# Minibinder design against an alkylmercury lyase

The target was alkylmercury lyase from Micromonospora sediminimaris, possibly a single domain of the protein.

Target sequence: MGVSESLLRVVPTVPDWVPAQDAADAAAEVVSAMCPGAGELVACRYAEVTFIDQGVNFEAVGCPVCAAPLDSDWWQERMDDAYATRFATLDAVTPCCSATVSLNDLEYYWPAAFARFELQVRDPGRGWLSPDEAAQVSTVLGITVRQVFSHY

Starting minibinder: MSVFDLLTERDRRVLEALLEHLIEAIEKKNYPLAQSIFERYVEYILRALARNGKISEEELERLLKIAEENKDEAFRRFRKVVEERLRRR

All structures and binding outcomes below were predicted by computation, and none was measured.

Step 1. P32E/S36P/R40M sharply decreased predicted affinity relative to the starting design, which remained the reference. The variant had no reliable pose. In the reference, binder Pro32 lay against target Trp75, Gln76 and Met79, and binder Ser36 hydrogen-bonded to target Asp53 and the Phe51 backbone. Binder Arg40 formed a salt bridge with target Glu5, hydrogen-bonded to Gln120 and rested on Leu7 and Tyr152. Any of these helix 2 mutations could have been responsible: glutamate put charge against a largely nonpolar patch, proline removed a hydroxyl and could distort the helix, and methionine could not form a salt bridge.

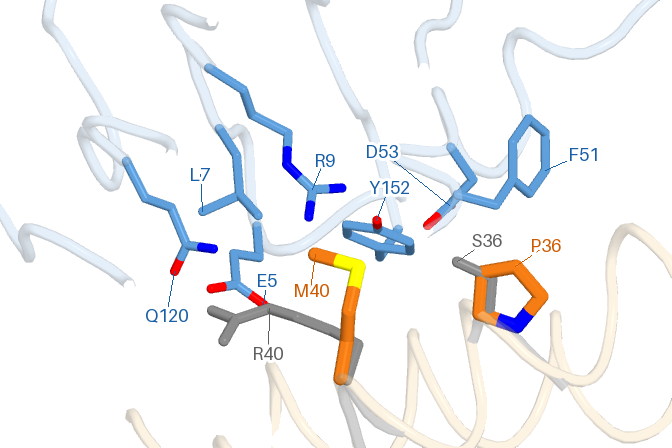
R40M and S36P overlaid on the earlier pose near target Glu5, Phe51, Asp53 and Tyr152, with old side chains gray, new ones orange and target residues blue. Throughout, dashed lines are the polar contacts of just the one model drawn; the text follows the consensus of the predictions, so the two can differ.

Step 2. Q35R was strongly favored by the calculation and became the reference. In helix 2, binder Gln35 had hydrogen-bonded to target Tyr83, whereas arginine packed against that residue. A long side chain with a flat, charged tip plausibly suited the aromatic ring. Elsewhere, binder Arg40 lost its hydrogen bond to target Gln120 and binder Tyr44 left target Glu5, so the contacts alone did not explain the size of the gain.

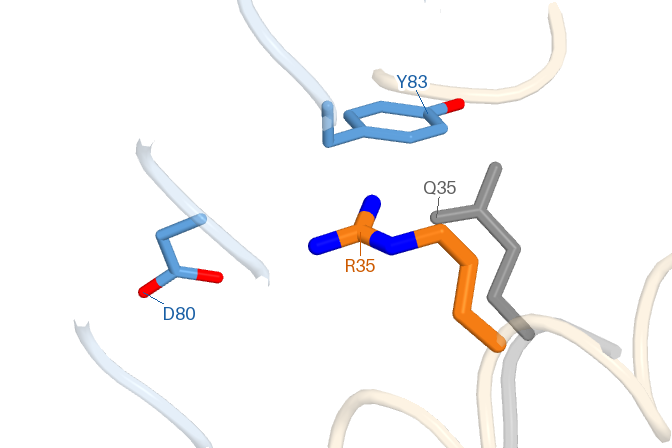
Q35R with target Asp80 and Tyr83.

Step 3. N30H/P32I/E68K was predicted to impair binding severely and was dropped. No dependable pose emerged. The binder's loop residue Asn30 had only grazed target Phe58, Trp75 and Gln76, while Pro32 had been seated on the target helix carrying Trp75 and Met79. Binder Glu68, in helix 3, had been close to the like-charged target Glu48. Lysine might have relieved that repulsion, but any benefit was hidden in the combined result.

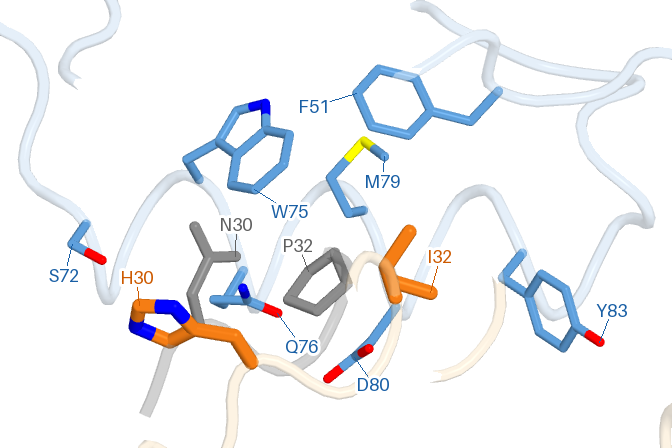
P32I and N30H near target Trp75, Gln76 and Met79.

Step 4. V14I/K29S/P32S caused a large decrease in predicted affinity and was not kept. Again the binder could not be placed with confidence. Its Val14, in helix 1, had lightly touched target Ser4 and Glu5, and its loop residue Lys29 had made a backbone hydrogen bond to target Gln76, which serine could in principle also make. Losing the nonpolar ring of binder Pro32 was a plausible cause, though it was not tested alone.

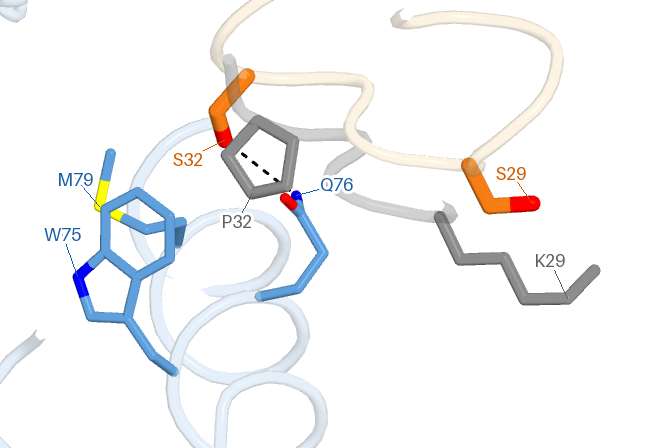
P32S and K29S with target Trp75, Gln76 and Met79.

Step 5. T8S/L18I/R40H increased predicted affinity, and all three mutations were carried forward. Binder position 8, in a loop, had no lasting target contact with either residue, and Ile18 in helix 1 packed on target Tyr152 as leucine had. Binder Arg40 had paired with target Glu5 but also sat near the positively charged target Arg9 and Arg122. His40 hydrogen-bonded to Glu5 and stayed against Tyr152, probably with less repulsion. Binder Tyr44 returned to target Glu5, and binder Arg51 gained a salt bridge with target Glu40. The credit could not be assigned to one mutation.

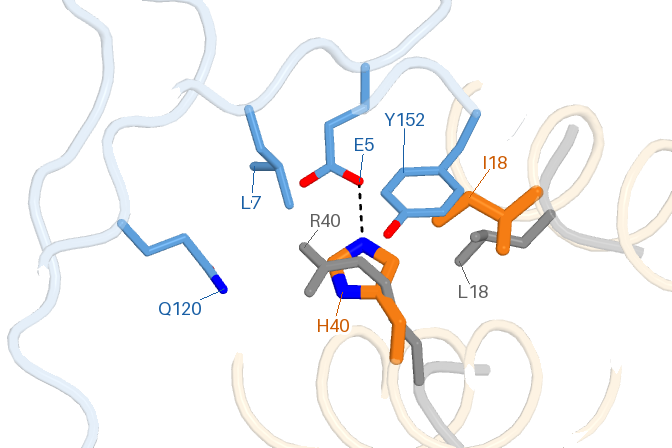
R40H and L18I with target Glu5, Leu7, Gln120 and Tyr152.

Step 6. N30G/R35D/I37Y was strongly disfavored by the calculation and was discarded. The complex had no trustworthy pose. Aspartate removed the long side chain that binder Arg35 had laid on target Tyr83, and tyrosine may have been too bulky where binder Ile37, also in helix 2, had met target Tyr152. Glycine at binder position 30 gave up only slight contacts but could have loosened the loop.

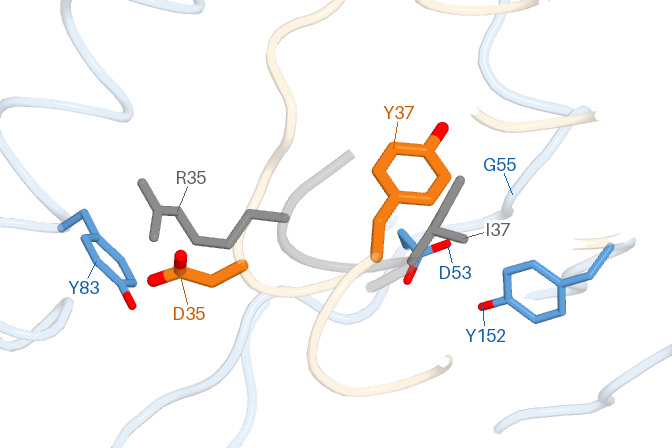
I37Y and R35D overlaid on the earlier pose near target Asp53, Gly55, Tyr83 and Tyr152.

Step 7. H21N/A25S/F75Y left predicted affinity about the same, so the reference stood. In helix 1, binder Asn21 packed on target Val56 and Tyr152 just as histidine had, suggesting that the ring was dispensable. Binder positions 25, in helix 1, and 75, in helix 3, had no persistent target contact before or after.

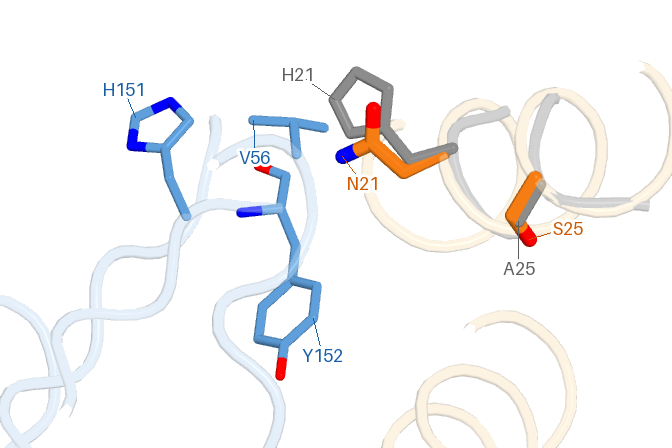
H21N and A25S near target Val56, His151 and Tyr152.

Step 8. E39A was neutral in the calculation and was not adopted. Binder Glu39, in helix 2, had only brushed target Thr50 and Tyr83, and alanine made no regular contact. Binder His21 picked up packing on target Met1 without evident benefit. The glutamate appeared to contribute little.

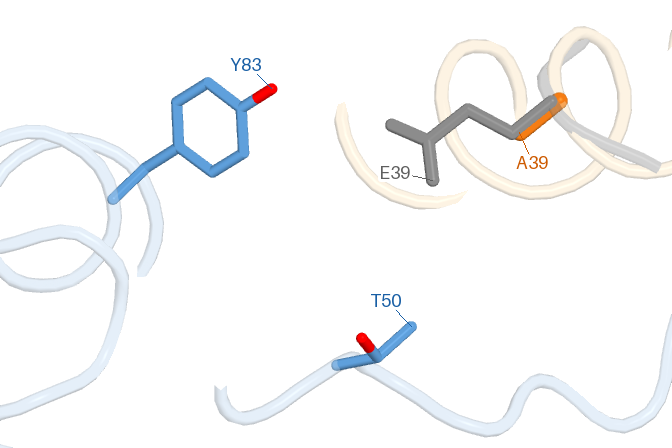
E39A with target Thr50 and Tyr83.

Step 9. With I18Q/L33N/D72E, predicted affinity decreased steeply, and the reference was retained. Binder Gln18 stayed on target Tyr152 and added a hydrogen bond to Glu5. In helix 2, binder Leu33 had packed on target Asp53 and Phe58; asparagine still met Phe58 but hydrogen-bonded to Asp53 and Gln54. In helix 3, binder Glu72 touched target Tyr83 without aspartate's hydrogen bond. Binder Ile37 reached target Gly55, but binder Ser36 lost its bond to the target Phe51 backbone and binder Arg51 its salt bridge. The new hydrogen bonds perhaps failed to repay the cost of burying polar groups where nonpolar ones had been.

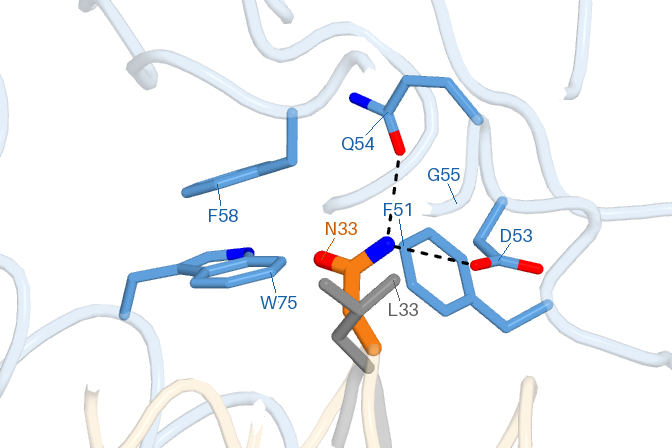
L33N with target Phe51, Asp53, Gln54 and Phe58.

Step 10. V14T/I18L/R35L was predicted to impair binding greatly and was set aside. Binder Thr14 kept valine's packing on target Glu5 and added a hydrogen bond to the Val3 backbone. Binder Leu18, the original residue, remained on target Tyr152. The clearest loss was at binder position 35, where leucine scarcely reached target Tyr83. Together with step 2, this suggested that arginine's reach mattered more than hydrophobicity.

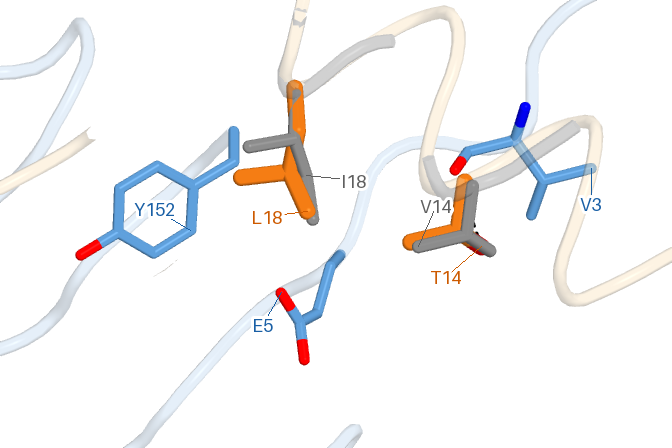
V14T and I18L with target Val3, Glu5 and Tyr152.

Step 11. E43Q made no appreciable difference to predicted affinity, and the reference was unchanged. Binder Glu43, in helix 2, had no consistent target contact, and glutamine only skimmed target Tyr46. Charge seemed unimportant at this peripheral position.

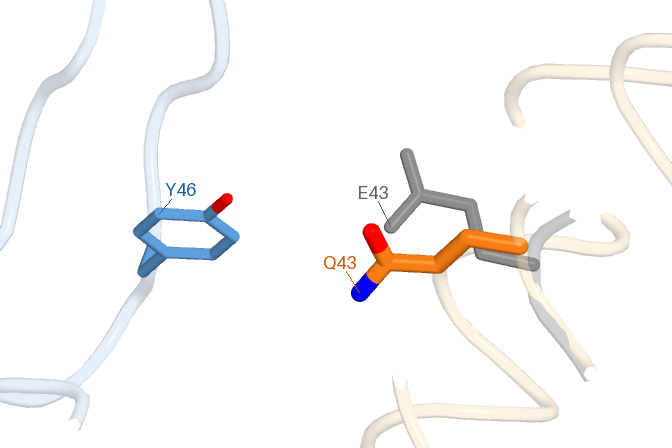
E43Q with target Tyr46.

Step 12. The calculation strongly disfavored R13E/H21E/H40K, which was not carried forward. The binder adopted a different pose. In helix 1, its Glu13 lost arginine's faint contacts with target Met1, Gly2 and Val3. Binder Glu21 packed on target Met1 and hydrogen-bonded to its backbone, abandoning the Val56 and Tyr152 that histidine had touched. Binder Lys40 kept none of histidine's contacts. Packing on target Tyr152 was thus lost from both helices 1 and 2, which may have been either a cause or a result of the shift.

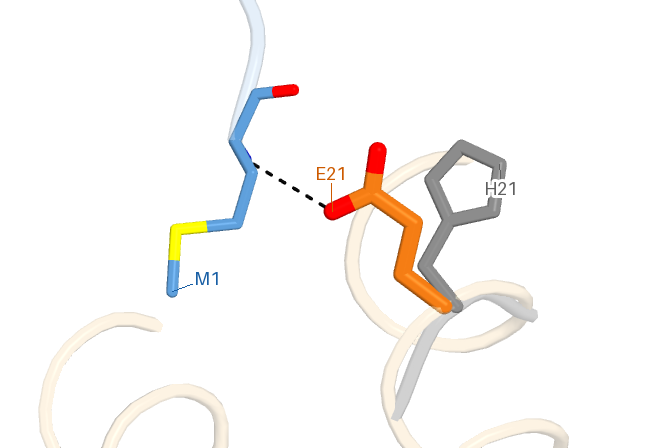
H21E with target Met1, with the old binder overlaid on the new pose.

Step 13. I18R/K29E/P32T brought a large drop in predicted affinity and was dropped. Binder Arg18 still packed on target Tyr152, and binder Glu29 preserved the backbone hydrogen bond to target Gln76. Binder Thr32 touched target Trp75 and Met79 but no longer Gln76. Binder His40 lost target Glu5 and Tyr152, binder Tyr44 also left Glu5, and binder Lys71 approached the like-charged target Arg86. One possibility was that arginine at position 18 disturbed His40, which shared the same target tyrosine.

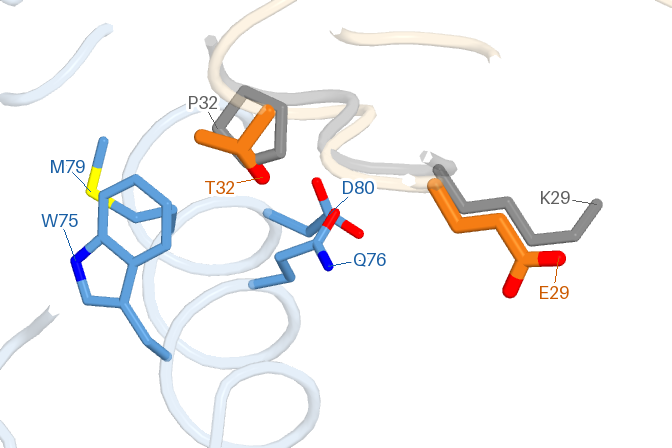
P32T and K29E with target Trp75, Gln76, Met79 and Asp80.

Step 14. R51D/K71R/D72W decreased predicted affinity and was not kept. Binder Arg71, in helix 3, replaced lysine's marginal contacts with a salt bridge to target Glu48 and hydrogen bonds to Thr50 and the Val49 backbone. Binder Trp72 extended from target Tyr83 to Glu48 and Arg86, and binder Glu68 engaged target Ala47. In helix 2, however, binder Asp51 turned a salt bridge with target Glu40 into a like-charge approach. That reversal may have outweighed the added contacts, even though it removed a positive charge near target Arg122.

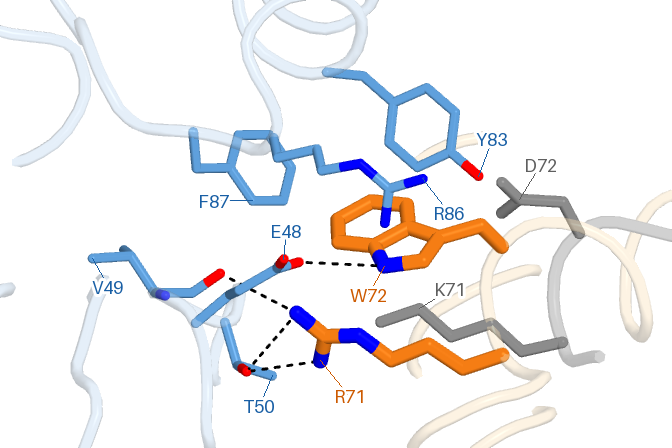
D72W and K71R with target Glu48, Val49, Thr50, Tyr83 and Arg86.

Step 15. H21V/E43Q/D72F was predicted to improve binding and became the reference. Binder Val21 kept histidine's packing on target Val56 and Tyr152, and binder Gln43 again grazed target Tyr46. Binder Phe72 gave up aspartate's hydrogen bond to target Tyr83 but still packed against it. Binder Arg35 gained a salt bridge with target Asp80, binder His40 reached target Leu7, binder Arg47 reached target Val42, and binder Glu68 was no longer near the charge of target Glu48. Since E43Q alone had been neutral, the nonpolar replacements were the likelier contributors, although neither was isolated.

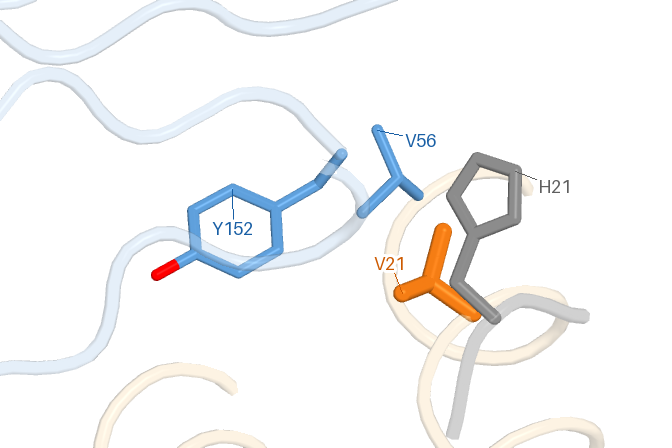
H21V with target Val56 and Tyr152.

Step 16. H40K alone sharply decreased predicted affinity, so histidine stayed. The variant gave no credible pose. Binder His40 had hydrogen-bonded to target Glu5 while resting on Leu7 and Tyr152. Positive charge was an incomplete explanation, since arginine had held a pose here. The site may prefer a flat group that can both pack and donate a hydrogen bond, as histidine and arginine can.

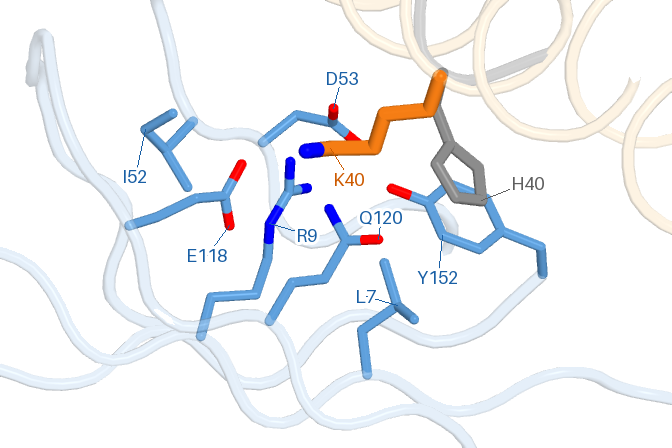
H40K overlaid on the earlier pose near target Leu7, Arg9, Gln120 and Tyr152.

Step 17. N30V/P32I/R35V was disfavored by the calculation and was not adopted. Binder Val30 remained marginal to the interface. Binder Ile32 kept target Trp75 and Met79 and traded Gln76 for Tyr83 and Phe87, showing that isoleucine here need not abolish the pose. Binder Lys71 gained a hydrogen bond to target Thr50, while binder Lys29 lost its backbone bond to target Gln76. Binder Val35 lost arginine's hold on target Asp80 and Tyr83, a likely contributor to the decline.

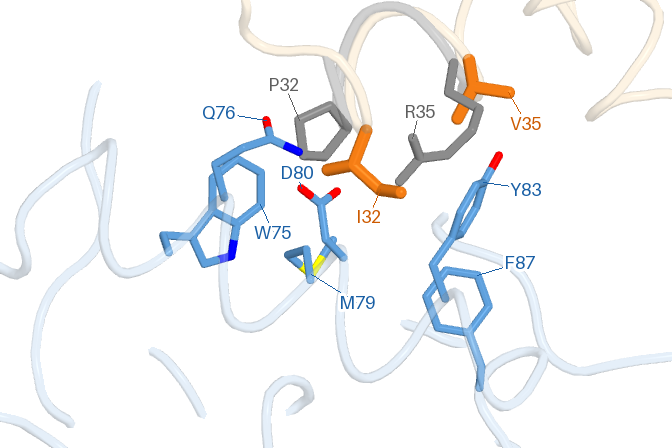
P32I and R35V with target Trp75, Met79, Asp80, Tyr83 and Phe87.

Step 18. Y31L/S36R/F72Y was predicted to impair binding severely and was discarded. No confident placement was found. Binder Tyr31, at the start of helix 2, had bonded to target Gln76 through its backbone, and tyrosine at binder position 72 merely added a hydroxyl to the ring lying on target Tyr83. The likeliest culprit was the large arginine replacing binder Ser36, which had fitted closely against target Phe51 and Asp53, but its effect was not separated.

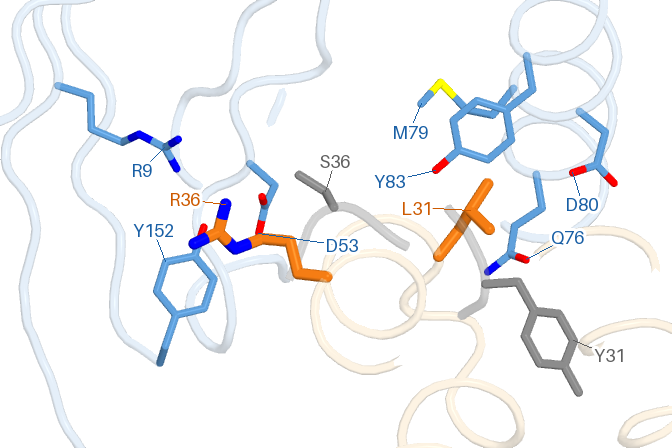
S36R and Y31L overlaid on the earlier pose near target Asp53, Gln76, Tyr83 and Tyr152.

The best design overall came from step 15 and carried T8S/L18I/H21V/Q35R/R40H/E43Q/D72F. Its interface was modelled with confidence, and its predicted affinity was far above that of the starting design.

Final minibinder: MSVFDLLSERDRRVLEAILEVLIEAIEKKNYPLARSIFEHYVQYILRALARNGKISEEELERLLKIAEENKFEAFRRFRKVVEERLRRR

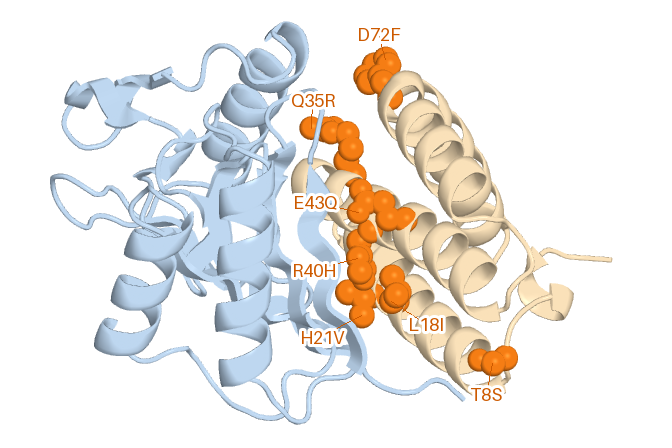
The final complex, with the target pale blue, the binder pale orange and side chains that differ from the start shown as orange spheres.

The predictions favored an interface carried mainly by binder helix 2. Single mutations gave the clearest evidence, supporting arginine at binder position 35, against target Tyr83 and Asp80, and histidine over lysine at position 40, against target Glu5, Leu7 and Tyr152. Evidence from combined mutations pointed to keeping binder Pro32 on target Trp75, Gln76 and Met79, a small hydrogen-bonding Ser36 at target Phe51 and Asp53, and a positive Arg51 opposite target Glu40.

Around that core, the calculation favored nonpolar binder residues on the target's aromatic side chains: Ile18, Val21 and Ile37 on Tyr152, Leu33 on Phe58, and Phe72 on Tyr83. Binder positions 39 and 43 tolerated loss of their charge. Changes to avoid, mostly judged in combination, were replacing binder Pro32 or Ser36, shortening Arg35, placing lysine at 40 or an acid at 51, and making 18 or 33 polar. Added hydrogen bonds did not raise predicted affinity when they came at the expense of these contacts.